Student: A lone asparagine sits among the leucines and valines of one patch on our target, 2,3,4,5-tetrahydropyridine-2,6-dicarboxylate N-acetyltransferase from Gammaproteobacteria.

The target sequence is: MAKLLIMLGAGGHASVLMDMLKRLGLELHAVVSPDRIPSTSLLSGITRIETDELLVNHYSPDQVVLVNGVGSMPGHDVQKKLFLSYSELGYCFLNVVSPQALVSEHVKLGMGVQIMAGAIVQTGAKIGNNSIINSGAIVEHDCIIGSHNHVAPGATLSGGVVTGSSVHIGTGANVIQNITIGDSAIIGAGTTLVKNVGAGQRVIPSAMRFLS

The starting minibinder, of 68 residues, is: SAVERIERILRESRNAKEFIDRAADASPADVREAARRVGLGQYRHIVDAWFNIMLPGSAGETLDDWPD

Predicted structure:
């Protein structure tokens, strides 16, 4: 029997995912949000479940598949905590792959992976659980992307890049070939990364300079 | 054969919903084989959705094995 699709969260990221689900022809059964959903939202008119407890009380893991609609933000772990807590209870998360993404048939995906419109994921790449390859991002051949990663819009990872868990690669960042990025590292927007990064390190681009 | 029927359904499907509706009674093994024969490439989003939506709710049951 086909599982019912339930979205966690109703913010901007959830709206982007809803638009992708529509393109897939998939219907959302319900959305979990403590707040009322604005009438202007794509999620308007969908059944609202007010709390995670209500979801768990009314739906067993074999009845539903979840979509993690909470966006990933550097230094914030709500999205990761939702994935882990529901997974511990036996719930599964949908891989949401945009029809407008180019994903090689030789890519391996974990659970709850999101690959947004315009993203490119090349041969031999592996994408860990709950990771987001955001709009227009490029993950080149043989990259190994850990769990709970965010490869932000327009970021480019060259071949053979390896990340740990909970890594954030900022908007428009570029990472050269064979770089290793440790767990929980944060690569700031627009950074060109040319050296390995240790666990927990935060890398920011150089400040703008005025030359005379 | 069952696999050939699923191959045809996959090629005809315009979106994930169509494949899920028409291949609802397919076995996971037959879907994997059909996807291999057709070429997963452009159908990745459709086949992933089938596995996530049609299979029993346990972690680790997807088209691919979970990365360790």
């Amino acid at each position: 029997m086909a599982k019912l699709l339930i979205m966690l969260g109703a913010g901007g990221h959830a709206s982007v995912l809803m638009d992708m689900l529509k393109r897939l022809g998939l219907e959302l059964h319900a959305v979990v949000s403590p707040d009322r959903i604005p009438s202007t939202s794509l999620l308007s008119g969908i059944t609202r479940i007010e709390t995670d407890e209500l979801l768990v009380n009314h739906y067993s893991p074999d009845q539903v598949v979840l979509v993690n609609g909470v966006g990933s933000m550097p230094g914030h772990d709500v999205q990761k905590k939702l994935f882990l807590s529901y997974s511990e209870l036996g719930y599964c998360f949908l891989n949401v792959v945009s029809p407008q993404a180019l994903v090689s048939e030789h890519v391996k995906l974990g659970m709850g992976v999101q690959i947004m419109a315009g993203a490119i994921v090349q041969t031999g790449a592996k994408i860990g659980n709950n990771s987001i390859i955001n709009s227009g991002a490029i993950v080149e051949h043989d990259c190994i992307i850990g769990s709970h990663n965010h490869v932000a819009p327009g970021a480019t990872l060259s071949g053979g890049v390896v990340t740990g868990s909970s890594v954030h690669i900022g908007t428009g960042a570029n990472v050269i070939q064979n770089i290793t990025i440790g767990d929980s590292a944060i690569i700031g927007a627009g950074t060109t990364l040319v050296k390995n990064v240790g666990a927990g390190q935060r890398v920011i681009p150089s400040a703008m300079r005025f030359l005379s | 054969s069952a696999v050939e029927r699923i191959e045809r359904i996959l090629r005809e499907s315009r979106n994930a919903k169509e494949f899920i509706d028409r291949a609802a009674d397919a076995s996971p093994a037959d879907v994997r084989e059909a996807a291999r024969r057709v070429g997963l490439g452009q159908y990745r989003h459709i086949v992933d959705a089938w596995f996530n939506i049609m299979l029993p709710g346990s972690a680790g049951e997807t088209l691919d094995d979970w990365p360790d």

How should I read its mutants?

Tutor: The structures, and whether binding rises or falls, are computed predictions that no measurement has confirmed. Every mutation is in the binder, and each mutant is compared with the parent, meaning the best design so far.

Student: What does His45→Arg do in the fourth helix?

Tutor: Computed binding goes down. Arginine is longer than histidine and more consistently positive, but neither this mutant nor the starting design has a reliable placement on the target, so there are no contacts to compare.

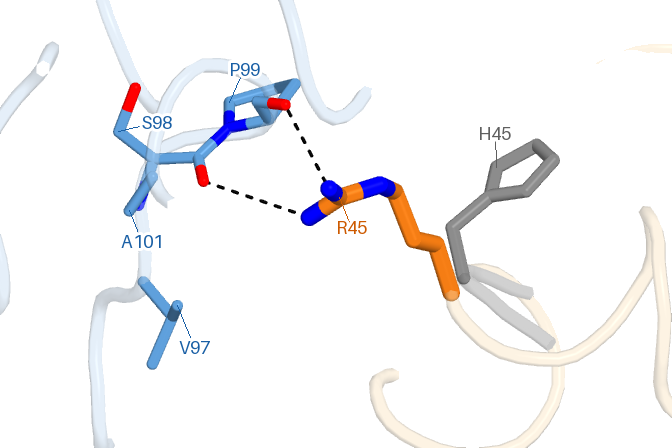
His45→Arg beside target Val97, Ser98 and Pro99, with the old side chain gray, the new one orange and target residues blue. The close-ups each come from a single predicted structure, whose polar contacts are dashed; the text counts only contacts that most of the models share.

Student: And Trp66→Phe, in the fifth helix?

Tutor: It scores below the parent. The side chain stays aromatic while losing some bulk and a hydrogen-bond donor. With both poses uncertain, I cannot say whether either loss matters.

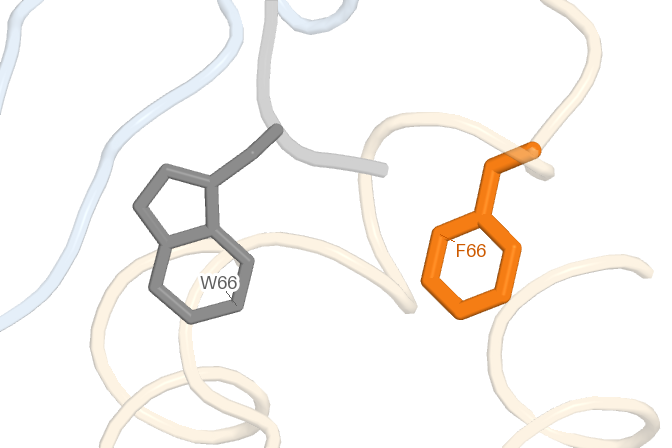
Trp66→Phe, with no target residue close enough to be drawn.

Student: Suppose Ala16→Leu in the second helix comes with Asn52→Asp in the fourth.

Tutor: Computed binding stays about level, and the parent is kept. One mutation adds hydrophobic bulk and the other a negative charge, yet the binder still finds no definite position. Both could be neutral, or their effects could cancel.

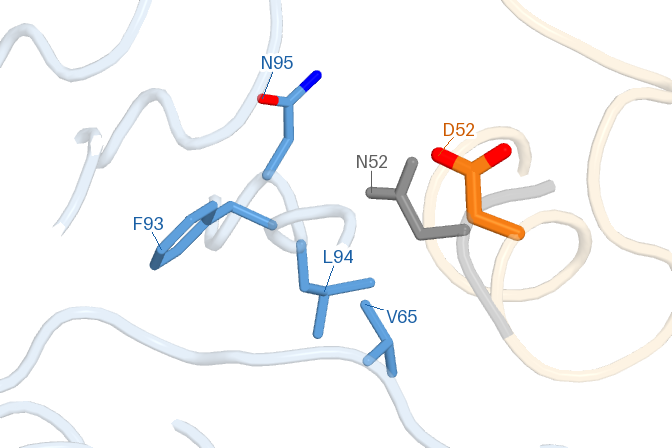
Asn52→Asp with target Val65, Phe93, Leu94 and Asn95.

Student: What about Arg44→Trp, in the fourth helix?

Tutor: That is expected to hurt. A flexible, charged side chain becomes a broad, rigid ring system, though neither version is docked convincingly enough to explain the drop.

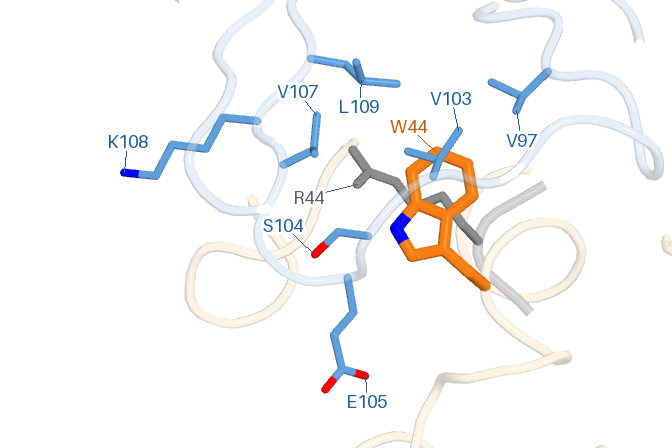
Arg44→Trp among target residues including Val97, Val103, Val107 and Leu109.

Student: How does Asp64→Trp fare in the fifth helix?

Tutor: The predicted effect is roughly neutral, and Asp64 stays. The binding mode is unresolved before and after, so this says little about what the position would need in a formed interface.

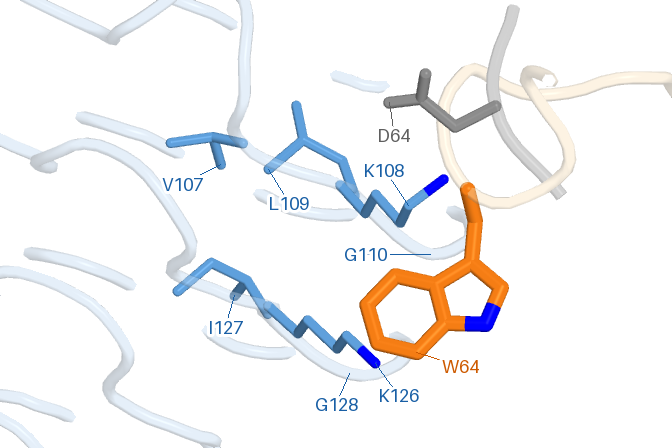
Asp64→Trp near target Val107 through Gly110 and Lys126 through Gly128.

Student: And Leu55→Gln, in the fourth helix?

Tutor: The mutant scores below the parent. A polar amide replaces a hydrophobic side chain, but there are no trustworthy contacts to supply a reason.

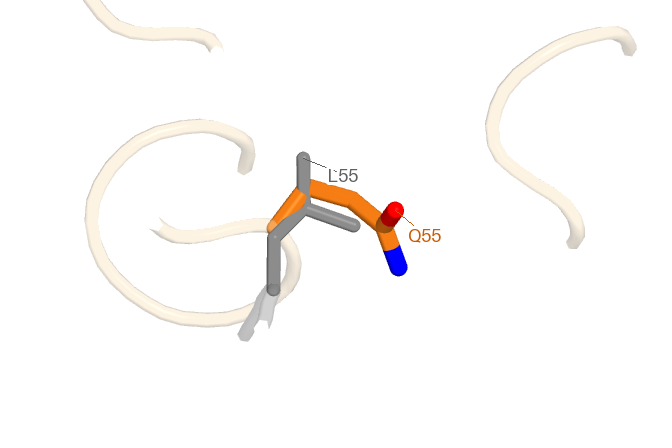
Leu55→Gln, with no target residue within drawing range.

Student: What if Asp21→Glu, in the second helix, accompanies Trp66→Phe?

Tutor: The predicted effect is negative, and the pose remains unsettled. Glutamate keeps the charge and extends the reach. Trp66→Phe is unfavorable alone and may account for this result, but Asp21→Glu is not tested separately.

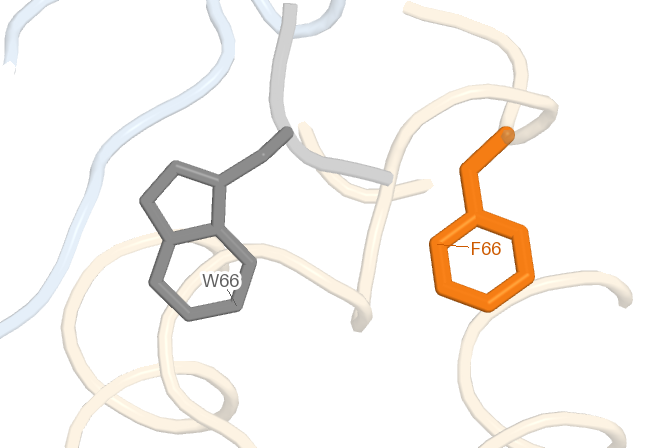
The Trp66→Phe mutation of this pair, with no target residue near enough to show.

Student: Does Trp66→Ile behave any differently?

Tutor: Computed binding falls here too. Neither a smaller ring nor a branched aliphatic group substitutes for tryptophan. Its size may matter, perhaps to the binder's own fold, but that is an inference with no dependable contacts behind it.

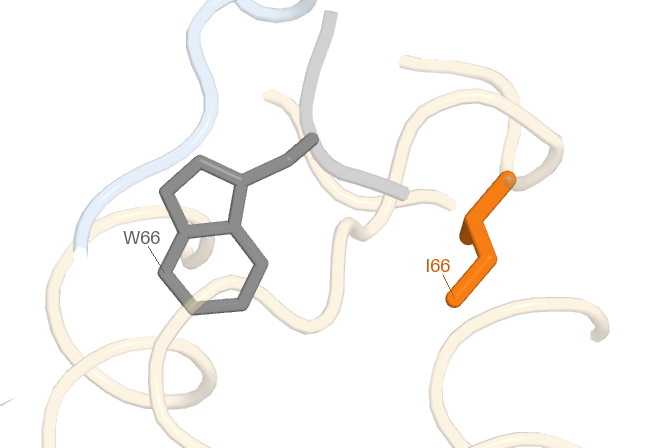
Trp66→Ile, with the target too distant to be drawn.

Student: What happens with Asn15→Tyr, in the loop before the second helix?

Tutor: It is expected to hurt. Asparagine often caps the start of a helix, a job tyrosine does less well. That is only a possibility, since neither complex is well defined.

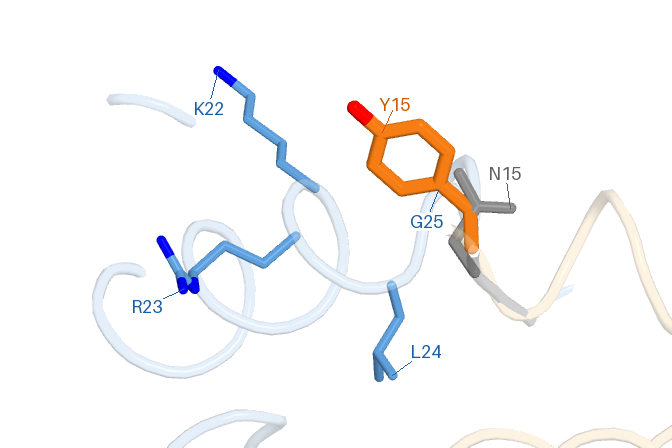
Asn15→Tyr beside target Lys22, Arg23, Leu24 and Gly25.

Student: And Thr62→Ser, in the loop before the fifth helix?

Tutor: Computed binding goes up, and this mutant becomes the parent. The binder now takes a well-defined position, although Ser62 itself makes no consistent contact with the target. Serine keeps threonine's hydroxyl and drops its methyl branch, which might let the loop settle more easily. The contacts at this position do not explain the gain.

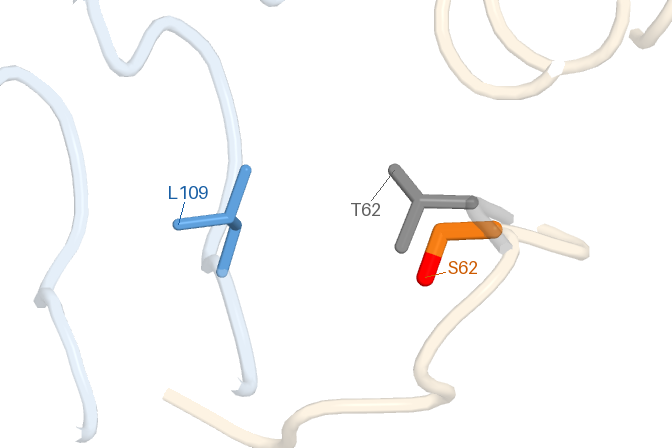
Thr62→Ser near target Leu109.

Student: With Ser62 in place, what does Ala59→Ser do in the same loop?

Tutor: The modelled interface deteriorates sharply. Ala59 has no lasting contact with the target, yet with a hydroxyl added the binder's placement becomes uncertain again. The cause may be indirect, perhaps a change in the loop's preferred shape in this parent.

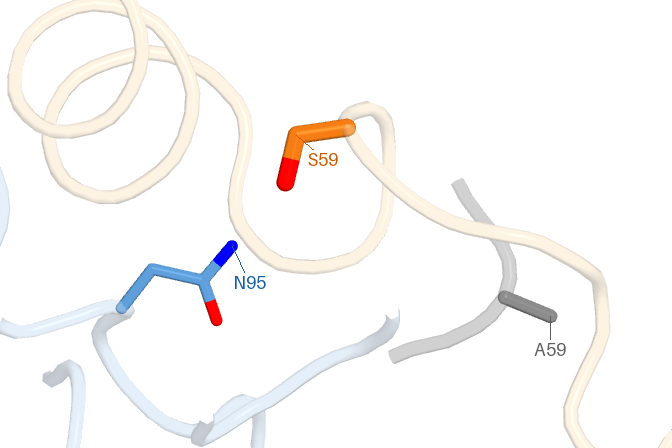
Ala59→Ser near target Asn95.

Student: How about Ile53→Asp, in the fourth helix?

Tutor: It scores far below the parent. Binder Ile53 nestles among target Ala2, Leu5, Leu26 and Leu94, while its backbone hydrogen-bonds to the backbone of target Lys3. With aspartate, no convincing pose remains. A carboxylate would have to shed water to enter that hydrophobic cluster, whose side chains offer no polar partner in return, and that probably explains the loss.

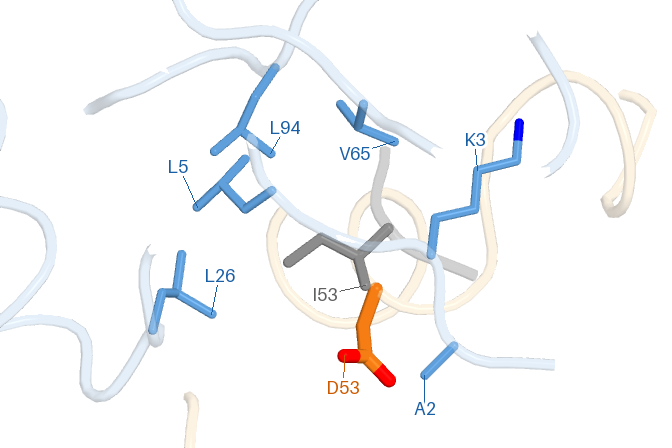
Ile53→Asp amid target Ala2, Lys3, Leu5, Leu26, Val65 and Leu94.

Student: What comes of Asp64→Ser together with Asp68→Asn at the binder's tail?

Tutor: Computed binding drops steeply. In the parent, Asp64 lies against target Lys108 and hydrogen-bonds to the backbone of target Leu109, whereas Asp68 has no regular partner on the target. The mutant cannot be placed reliably. An acid suits a spot beside lysine, which makes position 64 the likelier cause, but two charges disappear together and their effects cannot be separated.

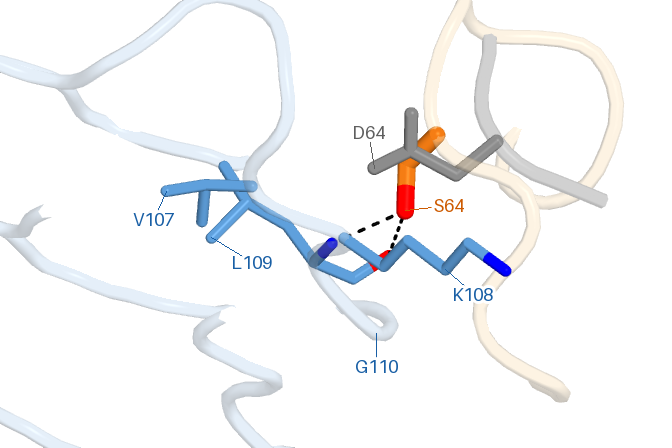
Asp64→Ser beside target Val107, Lys108, Leu109 and Gly110.

Student: And Ala16→Trp with Met54→Leu, in the second and fourth helices?

Tutor: The predicted effect is negative. Binder Ala16 fits against target Leu24 and Leu26, close enough for a backbone-to-backbone hydrogen bond with Leu24, and binder Met54 rests on target Ala2. The mutant loses that clear arrangement. Tryptophan may be too large for so close an approach, or leucine may be a poor stand-in for methionine.

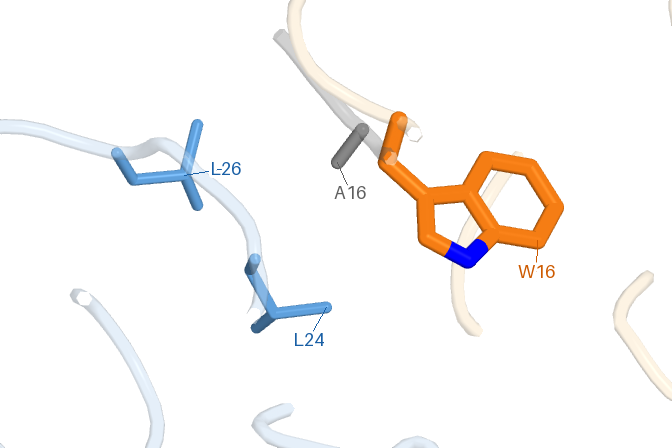
Ala16→Trp next to target Leu24 and Leu26.

Student: What does Pro56→Gly do, just after the fourth helix?

Tutor: The modelled interface improves, so Gly56 joins Ser62 in the parent. Proline only grazes target Lys3 and Asp62. Glycine makes a backbone hydrogen bond to that lysine, while binder Leu55 loses its own, so the bond effectively moves along by one residue. Proline's ring restricts the backbone, and glycine's freedom plausibly allows a more comfortable turn out of the helix.

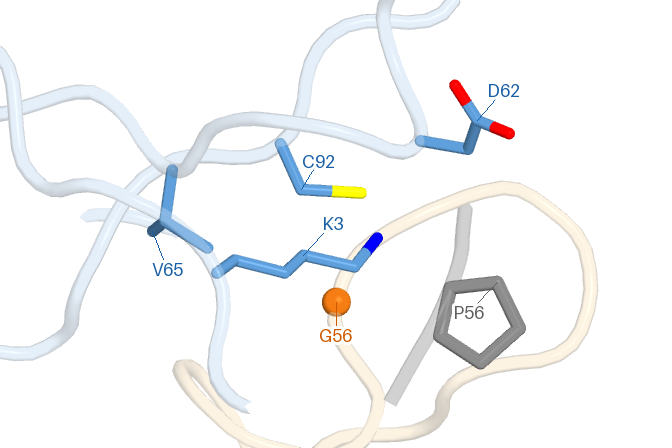
Pro56→Gly with target Lys3, Asp62, Val65 and Cys92.

Student: What about Met54→Glu nearby?

Tutor: That is expected to hurt badly. Methionine covers target Ala2, and with glutamate the binder has no clear seat. Alanine's methyl group offers nothing to a charge, so the loss of nonpolar packing is a reasonable explanation.

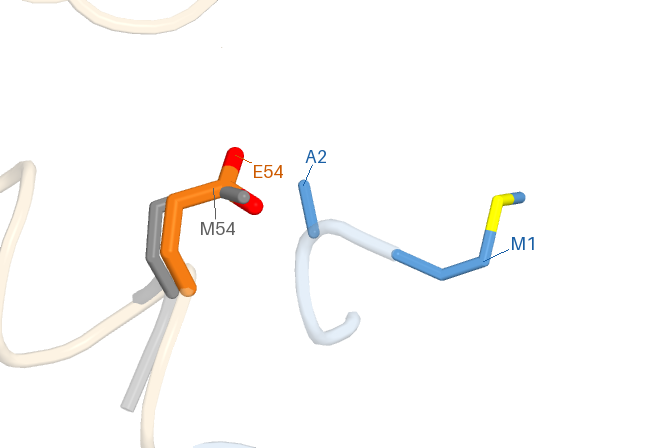
Met54→Glu beside target Met1 and Ala2.

Student: And if Met54→Glu is combined with Ala59→Ser?

Tutor: The pair scores far below the parent. Again a defined complex, with methionine against target Ala2, gives way to an uncertain one. Glutamate alone is enough for a large loss, and serine, replacing an alanine that holds no steady contact, does not rescue it.

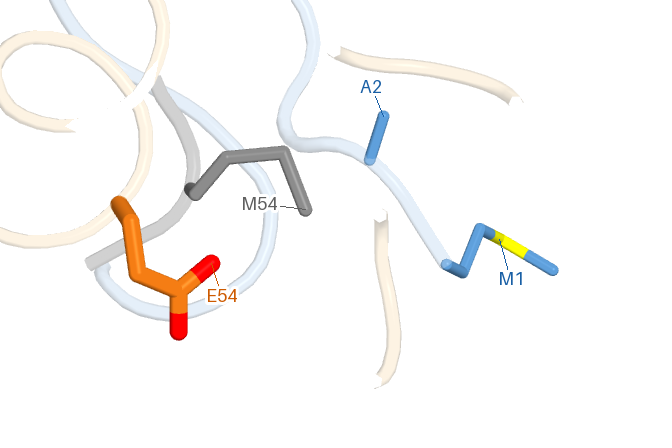
The Met54→Glu mutation of this pair, with target Met1 and Ala2.

Student: What about Ala59→Ser with Pro67→Leu, in the fifth helix?

Tutor: Computed binding goes up by a large margin, and both mutations are kept. Neither position engages the target steadily, before or after, but contacts shift elsewhere. Binder Arg44 gains packing against target Val97, and binder Ser62 against target Gly110. Meanwhile, binder Trp66 loses its contacts with target Lys108, Lys126 and Ile127.

Replacing proline may reshape the binder's end and let it sit differently. Still, leucine cannot take sole credit, because it is never tested alone. The unfavorable Ala59→Ser mutants carry either Pro56 or Glu54, as well as Pro67, so serine's effect may depend on its surroundings.

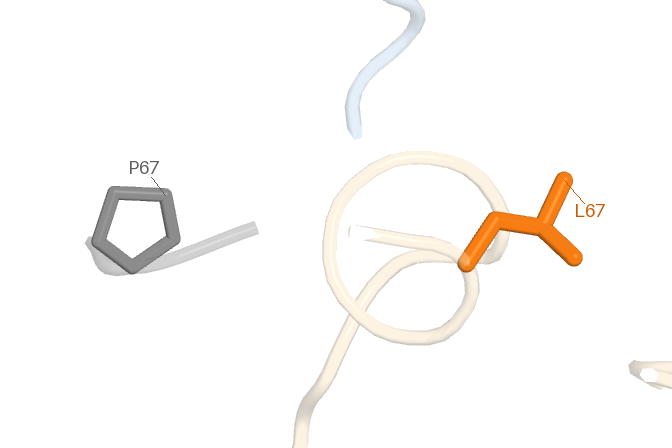
Pro67→Leu, with no target residue close enough to appear.

Student: Where does that leave the design?

Tutor: The best design overall carries Pro56→Gly, Ala59→Ser, Thr62→Ser and Pro67→Leu. It scores far above the start, and its interface is predicted with confidence.

Its sequence is: SAVERIERILRESRNAKEFIDRAADASPADVREAARRVGLGQYRHIVDAWFNIMLGGSSGESLDDWLD

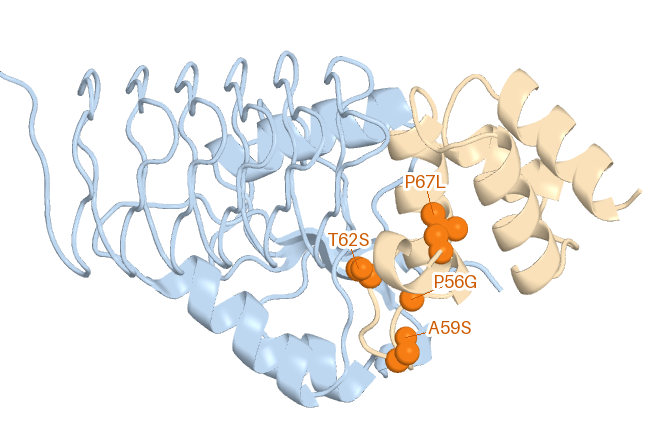
The whole final complex, with the target pale blue, the binder pale orange and the side chains that differ from the start as orange spheres.

Student: So what does this target want from a binder?

Tutor: The predictions favor a hydrophobic center. Binder Ile53 fills the cluster of target Ala2, Leu5, Leu26 and Leu94, with binder Met54 alongside on Ala2. Single mutations to acids support keeping both nonpolar. Nearby, binder Asn15, Ala16 and Lys17 follow target Leu24 through Leu26, the latter two bonding backbone to backbone with Leu24. A small residue seems suited to position 16, though the evidence comes only from paired mutations, and the pair containing leucine is neutral in a poorly placed parent.

Around that center, the model favors polar residues that can hydrogen-bond. Binder Asp48 bonds to the site's lone asparagine, target Asn95, and binder Asn52 to its backbone. Binder Arg44 lies across target Val97 and Leu109 and reaches the backbone of Val107, while binder His45 touches target Leu24, Val97 and Pro99. Binder Asp64 sits by target Lys108 and bonds to the backbone of Leu109. These preferences rest mainly on the modelled contacts.

All the predicted gains come from positions 56 to 67, apparently through backbone shape. The favored combination is glycine at 56, serine at 62, and serine at 59 together with leucine at 67. The predictions argue against acids at 53 or 54, removing the charges at 64 and 68 together, and introducing Ser59 while Pro67 remains. With less certainty, since the evidence comes from unresolved poses, they also disfavor shrinking Trp66.